Engineer: The target is an S100/CaBP-9k-type calcium binding subdomain domain-containing protein from Poeciliinae.

Target sequence: MLRTDQCVDEPKLSPYSELEKAINTLVSQFHSASADNSPTLKTEEFKGLLSSNMPNLVKGINTEQGLGEIMRKMGVADGEGISFKHFWSLIESVASNQHNLLSQAGSSCNCILL

Starting minibinder: MSMEELIKLYEEAARAAERGEDPEKILERLRNIYAEAREMFDALTDEVDELLANGDPGVEAAMEEEAYVGRFMMRVLRLYLMVREKLRAAQ

Here is the predicted structure of the unmutated complex.
Amino acid sequence: MLRTDQCVDEPKLSPYSELEKAINTLVSQFHSASADNSPTLKTEEFKGLLSSNMPNLVKGINTEQGLGEIMRKMGVADGEGISFKHFWSLIESVASNQHNLLSQAGSSCNCILL
Amino acid sequence: MSMEELIKLYEEAARAAERGEDPEKILERLRNIYAEAREMFDALTDEVDELLANGDPGVEAAMEEEAYVGRFMMRVLRLYLMVREKLRAAQ
């Protein structure tokens, strides 16, 4: 609720707000990125998705090392395809900015998704 | 629980936050709202995957619902982070 004495009808725009607006596109793009309609993406498909839709996030992941680090933080096991659940964990991390979900190990369960 | 009910709970938590009510209780409420929404979201993700595999034209509507729940979850997360930051700043 906004009081009449406040000038702001909605939260100020921020990177988090921009992500909220992009959710429709991100959902659609993830599900269409799999060439074989698999529920998971191959590493190359995932890299393409990030480059096309989250360019500011991905400035540091053009290397195999940078992508591997992001995938590990998302909880993707070696050789595992990237599921939408993994992808959503990345979206949550981007929205948070200050979250290092791994350094908050006791908070990395379902309740940490906040 | 339905999205209508979750939105109502979110709005109540947002009003409580604006009034400066107990931030630890508000954080707990927002965590619960997010968890409930996430269960619905995961089910929608499974449905979208199935509809895509079957070539079902209903997938477009399912993806719209998935995106809608996703946007709601982001709003809940935003409020959670704002309340948590205020709590941390007070300590």
């Amino acid at each position: 609720m906004l009081r009449t004495d406040q000038c702001v009808d909605e939260p100020k725009l921020s990177p988090y707000s921009e992500l909220e607006k992009a959710i429709n596109t991100l959902v659609s793009q993830f599900h269409s990125a799999s060439a074989d309609n698999s529920p998971t993406l191959k590493t190359e498909e995932f890299k393409g998705l990030l480059s096309s839709n989250m360019p500011n996030l991905v400035k540091g992941i053009n290397t195999e090392q940078g992508l591997g680090e992001i995938m590990r933080k998302m909880g993707v096991a070696d050789g595992e395809g990237i599921s939408f659940k993994h992808f959503w964990s990345l979206i949550e991390s981007v929205a948070s900015n200050q979250h290092n979900l791994l350094s908050q190990a006791g908070s990395s369960c379902n309740c940490i998704l906040l | 629980m339905s999205m209508e009910e979750l939105i109502k709970l979110y709005e109540e938590a947002a009003r409580a936050a604006e009034r400066g009510e107990d931030p630890e209780k508000i954080l707990e409420r927002l965590r619960n709202i997010y968890a409930e929404a996430r269960e619905m979201f995961d089910a929608l993700t499974d449905e979208v995957d199935e509809l895509l595999a079957n070539g079902d034209p209903g997938v477009e509507a399912a993806m719209e619902e998935e995106a809608y729940v996703g946007r709601f979850m982001m709003r809940v997360l935003r409020l959670y982070l704002m309340v948590r930051e205020k709590l941390r700043a007070a300590q």

Analyst: All structures and binding outcomes here are computed predictions, not measurements.

Engineer: What do Y34W in the binder's helix 2 and R78K in helix 3 do?

Analyst: Predicted binding is far weaker. In the parent, binder Tyr34 hydrogen-bonds to target Glu92, and binder Arg78 to target Ser17. Tryptophan lacks the hydroxyl and lysine is shorter than arginine, so either bond might suffer, but this design has no reliable placement to inspect.

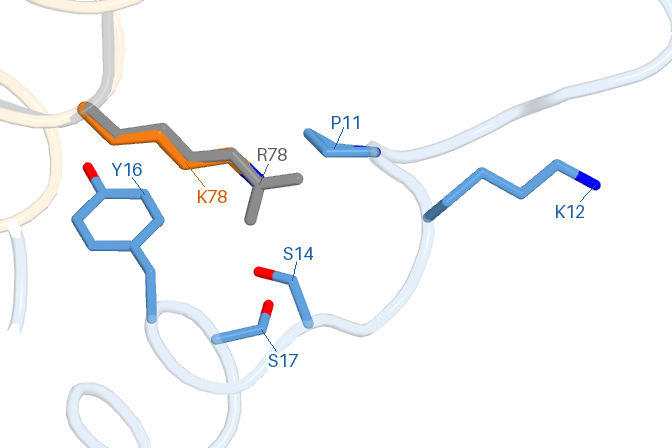
R78K overlaid on the parent's pose, with the old side chain gray, the new one orange, and target residues including Tyr16 and Ser17 blue. Only one of the repeated predictions is pictured each time, with dashes for its possible hydrogen bonds; the discussion ignores those that don't recur across predictions.

Engineer: How about L52I in helix 2 with E66Q in helix 3?

Analyst: This design is predicted to bind better and becomes the parent. Binder Ile52 lies against target His31, as leucine did. Gln66 keeps the hydrogen bond to that histidine and the contacts with target Val27 and Phe84. Shedding a charge beside those nonpolar residues may help, but the pose shifts, and neither mutation can be credited alone.

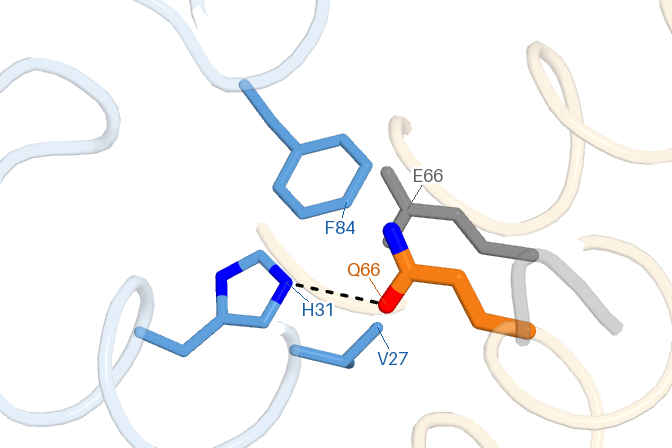
E66Q beside target Val27, His31 and Phe84.

Engineer: And M74H with R78T, both in helix 3?

Analyst: The modelled interaction gets much weaker, leaving no trustworthy pose. The parent's Met74 nestles among target Leu19, Trp88 and Ile91, while its Arg78 now meets target Tyr16 and forms a salt bridge with Glu20. Polar histidine probably suits that hydrophobic patch poorly, and threonine cannot replace the charge pair.

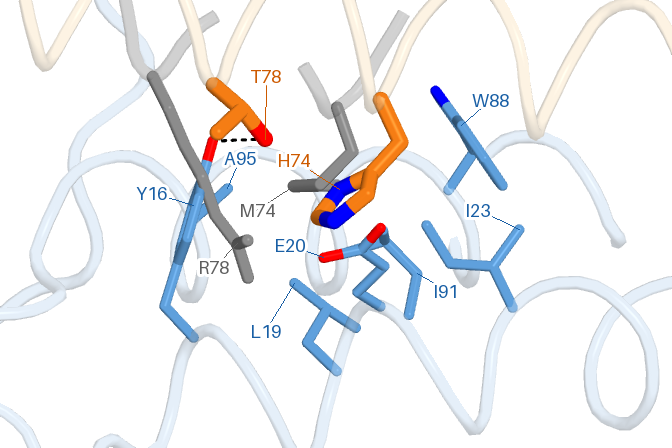
M74H and R78T with target Tyr16, Leu19, Glu20, Trp88 and Ile91.

Engineer: What does Q66N do by itself?

Analyst: It is predicted to be very harmful, and the binder's placement becomes uncertain. Asparagine keeps the amide but is one carbon shorter. That suggests reach matters if this side chain is to bond with target His31 while covering Val27 and Phe84.

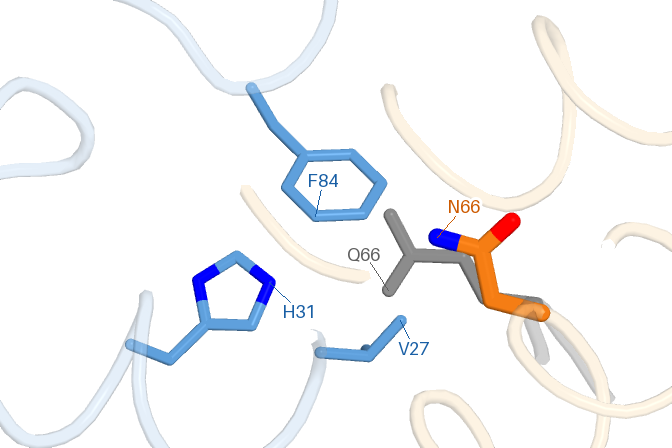
Q66N near target Val27, His31 and Phe84.

Engineer: What about one mutation per helix: E18R, I52L and M63K?

Analyst: The design is predicted to bind far more weakly, with no dependable pose. The parent's Glu18 only grazes target Lys12, while its Ile52 and Met63 both rest against target His31. Leu52 is compatible with docking in the starting design, so the new positive charges are likelier suspects, though neither is isolated.

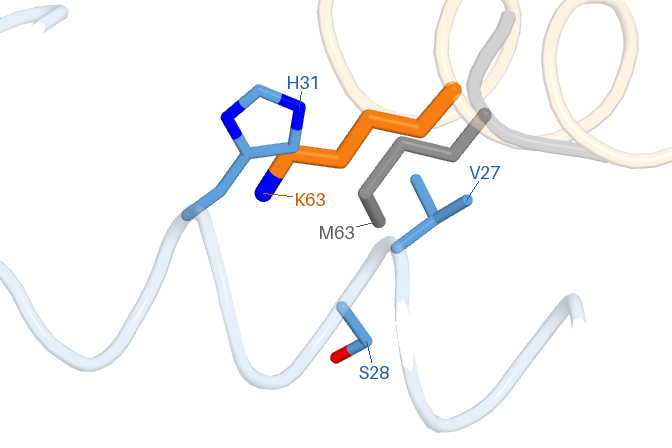
M63K with target Val27, Ser28 and His31.

Engineer: How do F41Y in helix 2 and M73E in helix 3 fare?

Analyst: Predicted binding is much weaker, and no clear arrangement emerges. In the parent, binder Phe41 contacts target Phe84 and Trp88, and binder Met73 meets the same tryptophan. Burying a hydroxyl and a carboxylate against these rings would plausibly cost them favorable interactions with water.

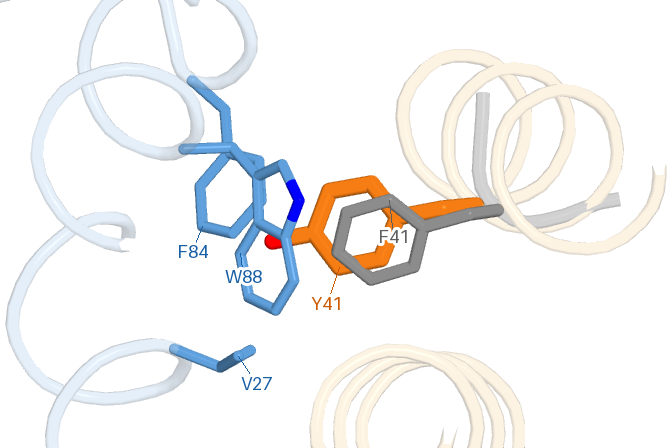
F41Y superimposed on the parent's pose, near target Val27, Phe84 and Trp88.

Engineer: What happens with R71K and R75F in helix 3?

Analyst: The pair is predicted to be very harmful. The parent's Arg71 touches target Glu20 and Ile23 and hydrogen-bonds to Asn24; its Arg75 touches target Leu13 and makes a salt bridge with Glu20. The new contacts are uncertain, but phenylalanine cannot pair with an acid, and lysine may miss the hydrogen bond.

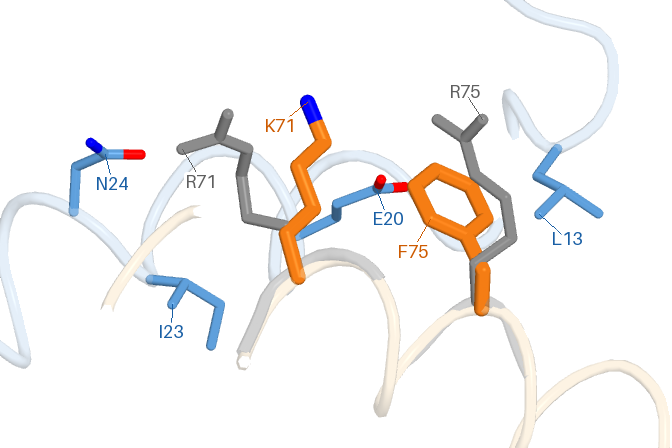
R71K and R75F overlaid on the parent's pose, with target Leu13, Glu20, Ile23 and Asn24.

Engineer: And R71H, M73I and R75N along that helix?

Analyst: This design is predicted to bind far worse and finds no convincing pose. Shorter, largely neutral replacements for the arginines probably forfeit the bonds to target Asn24 and Glu20. Branched isoleucine may also fit differently against target Trp88, but its share is unknown.

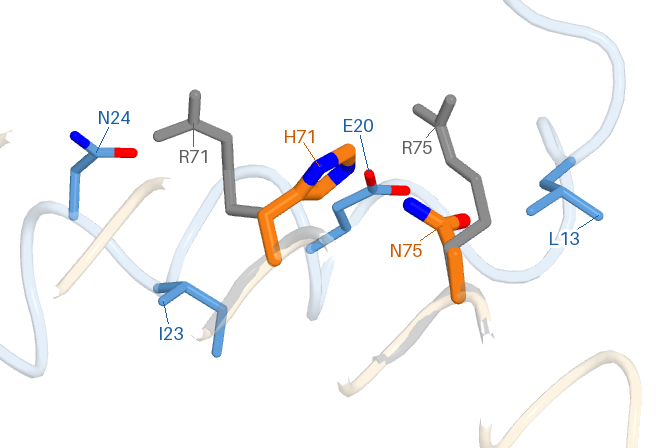
R71H and R75N laid onto the parent's pose, near target Leu13, Glu20, Ile23 and Asn24.

Engineer: What about Y34L alone, in helix 2?

Analyst: The modelled interaction gets far weaker, without a reliable placement. The parent's Tyr34 hydrogen-bonds to both Trp88 and Glu92 of the target. Leucine can make neither bond, which suggests that this position needs a hydroxyl held out on a long, rigid ring.

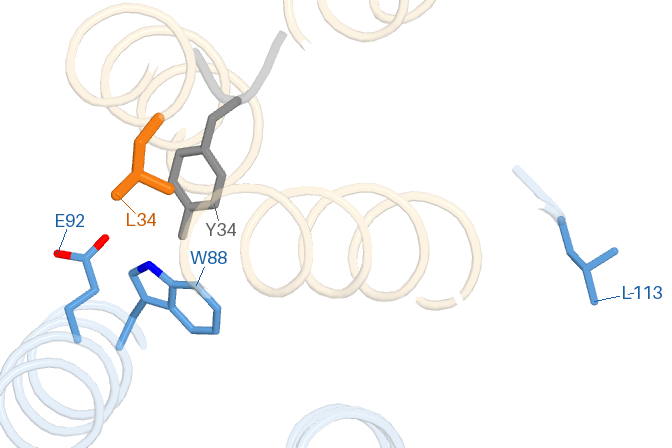
Y34L with target Trp88, Glu92 and Leu113.

Engineer: How does helix 3 take Q66L, R84V and E85D?

Analyst: Predicted binding is weaker, so the parent stays. Binder Leu66 still meets target Phe84 but loses Val27 and the hydrogen bond to His31. Binder position 84 has no consistent contact before or after, while Asp85 gains a hydrogen bond to target His99. The losses at 66 seem to outweigh that gain.

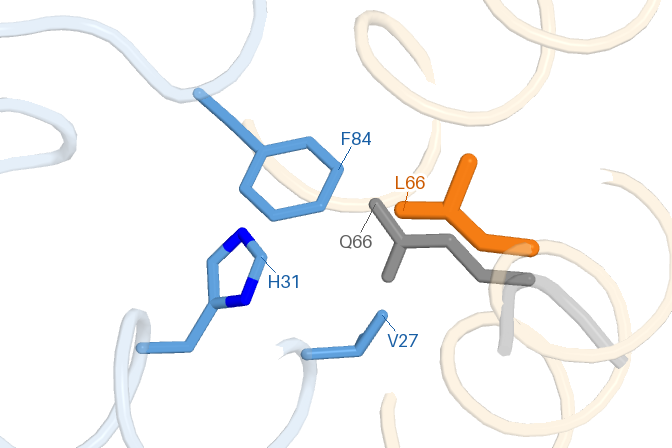
Q66L beside target Val27, His31 and Phe84.

Engineer: What does M74I do in the middle of helix 3?

Analyst: It is predicted to be helpful and is carried forward. Binder Ile74 keeps target Leu19 and Trp88, trading Ile91 for Glu20 and Ile23. Nearby, binder Arg78 moves from target Tyr16 to Ser17, and binder Arg71 leaves target Glu20. A compact, branched hydrophobe appears to fit this patch better than flexible methionine.

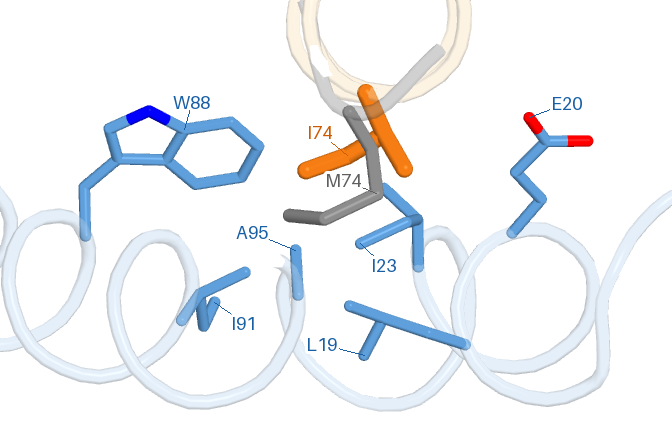
M74I among target Leu19, Glu20, Ile23, Trp88 and Ile91.

Engineer: What about T45M in helix 2, with R75Y and R78V in helix 3?

Analyst: The design is predicted to bind much more weakly, and its pose is unreliable. Both arginines form salt bridges with target Glu20 in the parent, and neither replacement is charged. Methionine might also crowd target Phe84, where the smaller binder Thr45 sits.

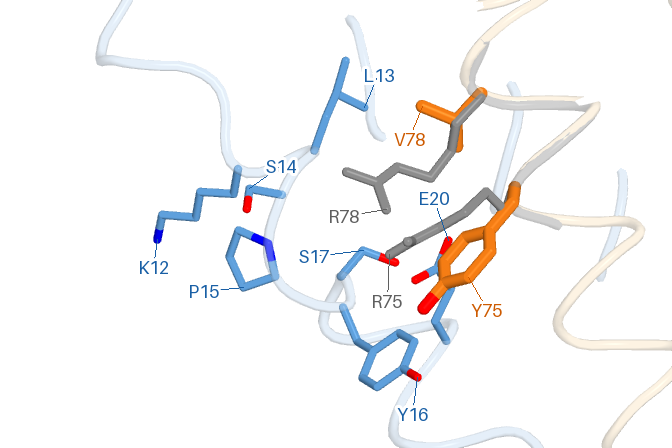
R75Y and R78V overlaid on the parent's pose, with target Leu13, Tyr16, Ser17 and Glu20.

Engineer: And Y34H in helix 2, with G70V and R78Q in helix 3?

Analyst: Together they are predicted to be very harmful, with no credible docking. Histidine may not reach target Trp88 and Glu92 as binder Tyr34 does, and glutamine gives up the salt bridge to target Glu20. Valine adds bulk where binder Gly70 skims target Ile23 and Trp88. Any of these could contribute.

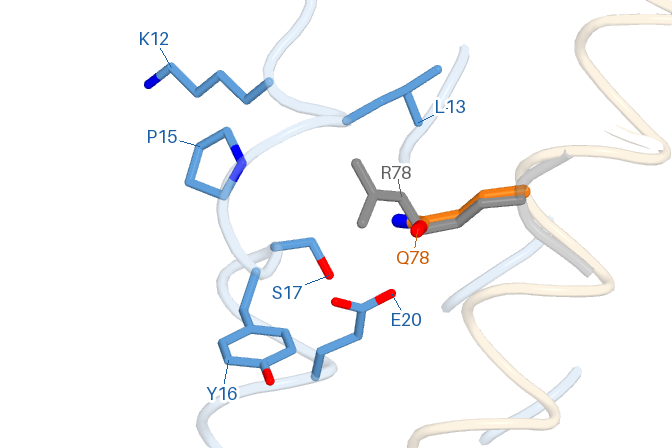
R78Q superimposed on the parent's pose, near target Leu13, Ser17 and Glu20.

Engineer: What comes of F41M in helix 2, with M63I and E85D in helix 3?

Analyst: This design is predicted to bind more tightly and becomes the parent. Binder Met41 keeps target Phe84 and Trp88, and binder Ile63 keeps target His31 but leaves Val27. Binder Asp85 hydrogen-bonds to target His99, which glutamate only brushed.

The pose also shifts, costing the binder Tyr34's bond to target Trp88, Asp46's salt bridge to target Lys85 and Ile52's contact with target His31. The new hydrogen bond may help, but the contacts do not fully explain the gain.

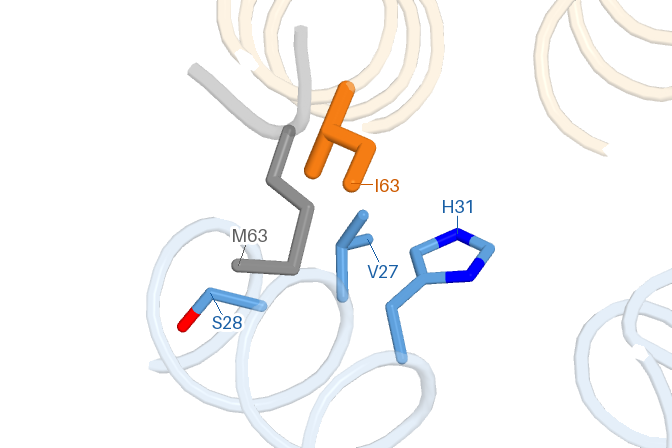
M63I with target Val27, Ser28 and His31.

Engineer: What does R78L do on its own?

Analyst: It is predicted to be harmless, with no gain to carry forward. In this parent, Arg78 only skirts target Leu13, Ser14, Tyr16 and Glu20. Leucine settles against Tyr16, and binder Leu81 picks up target Ser96. The arginine seems dispensable in this pose, although it may matter more in earlier parents.

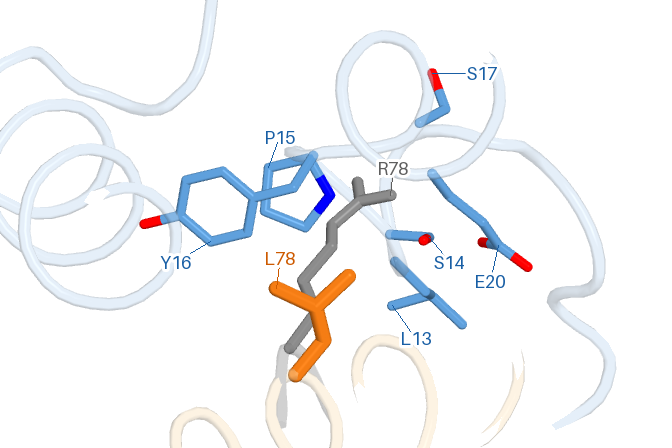
R78L near target Leu13, Ser14, Tyr16 and Glu20.

Engineer: How about L77M and M82L in helix 3?

Analyst: Predicted binding is about the same, and the parent stays. Binder Met77 lies against target Glu92, Ala95 and Ser96, and binder Leu82 against target His99, where the old side chains made only glancing contact. Fuller contact here brings no evident benefit.

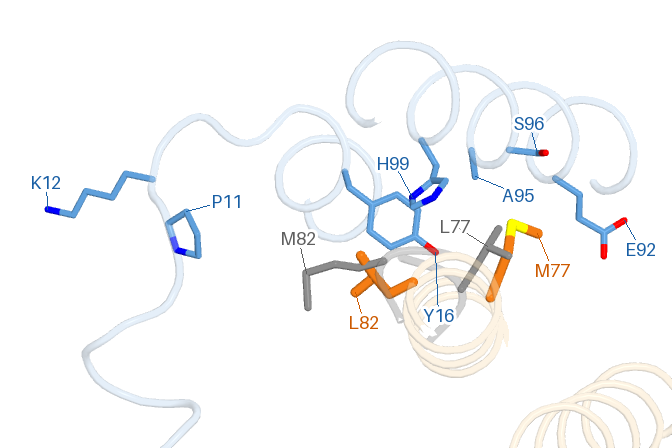
L77M and M82L with target Glu92, Ala95, Ser96 and His99.

Engineer: And M82S?

Analyst: The modelled interaction is essentially unchanged, so it is not kept. Serine, like methionine, hardly reaches target His99. The pose shifts and binder Leu81 gains target Ser96. Tolerance of both leucine and a small polar residue suggests that position 82 is peripheral.

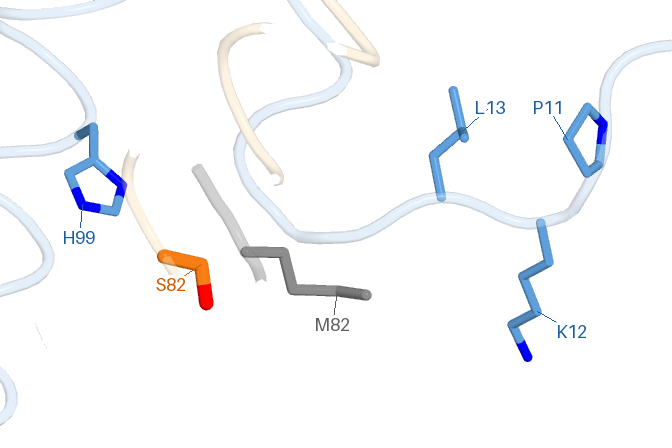
M82S with target Pro11, Lys12, Leu13 and His99.

Engineer: What about E18I in helix 1, with I63L and E64R in helix 3?

Analyst: The design is predicted to bind about as well as the parent, which stays. Binder positions 18 and 64 have no lasting target contact either way, and Leu63 still meets target His31. In a shifted pose, binder Tyr34 regains its bond to target Trp88, binder Ile52 and Leu77 meet target His31 and Glu92 respectively, and binder Ile74 loses target Ile23. These changes may offset one another.

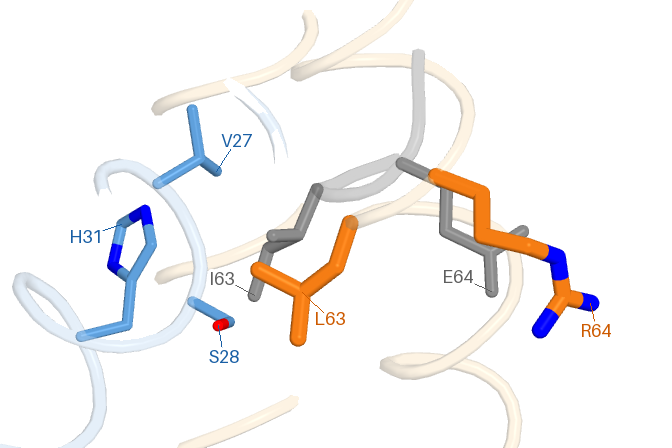
I63L and E64R with target Val27, Ser28 and His31.

Engineer: What does E64P do in helix 3?

Analyst: It is predicted to be harmless but is not adopted. Neither side chain steadily engages the target. Elsewhere, binder Tyr34 gains target Leu114, and binder Ile52 gains target Pro39. Proline often disrupts helices, and the contacts do not explain its tolerance here.

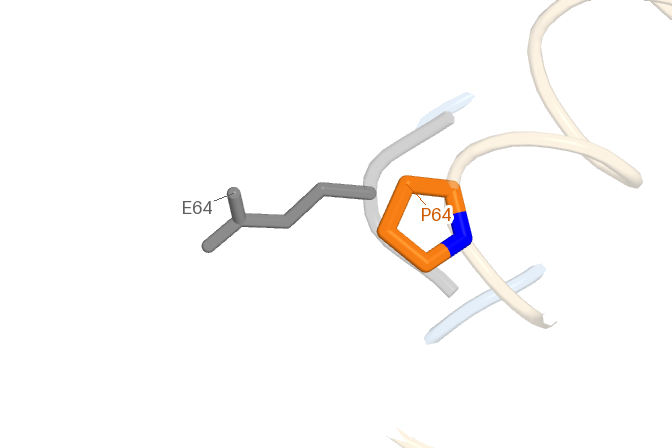
E64P, with no target residue close enough to draw.

Engineer: Which design comes out best overall?

Analyst: The one carrying F41M, L52I, M63I, E66Q, M74I and E85D. It is predicted to bind far better than the starting design, with a confidently modelled interface.

Its sequence: MSMEELIKLYEEAARAAERGEDPEKILERLRNIYAEAREMMDALTDEVDELIANGDPGVEAAIEEQAYVGRFMIRVLRLYLMVRDKLRAAQ

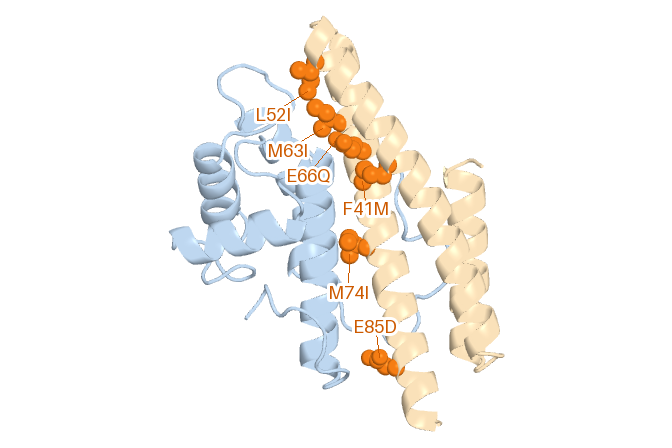
The whole final complex, with the target pale blue, the binder pale orange, and side chains that differ from the start as orange spheres.

Engineer: So what does this target want from a binder?

Analyst: The predictions favor a nonpolar center on helices 2 and 3. Binder Met41, Thr45, Met73 and Ile74 cover target Phe84, Trp88 and Ile23, with isoleucine preferred to methionine at 74. Binder Ile63 and Ala67 extend that surface to target His31 and Val27.

Around it, they favor polar side chains of suitable reach: binder Tyr34 and Arg38 for target Glu92, Gln66 for target His31, Arg71 beside target Asn24, and Arg75 for target Glu20. Farther along, binder Arg84 bonds to target Asn100, while binder Asp85 and the Leu81 backbone bond to target His99.

They disfavor leucine at binder position 34 and a shorter amide at 66. Less certainly, because those mutations come in groups, they also disfavor polar or charged residues in the center and replacing Arg71 or Arg75. Binder positions 64, 78 and 82 leave room for variation in the best design.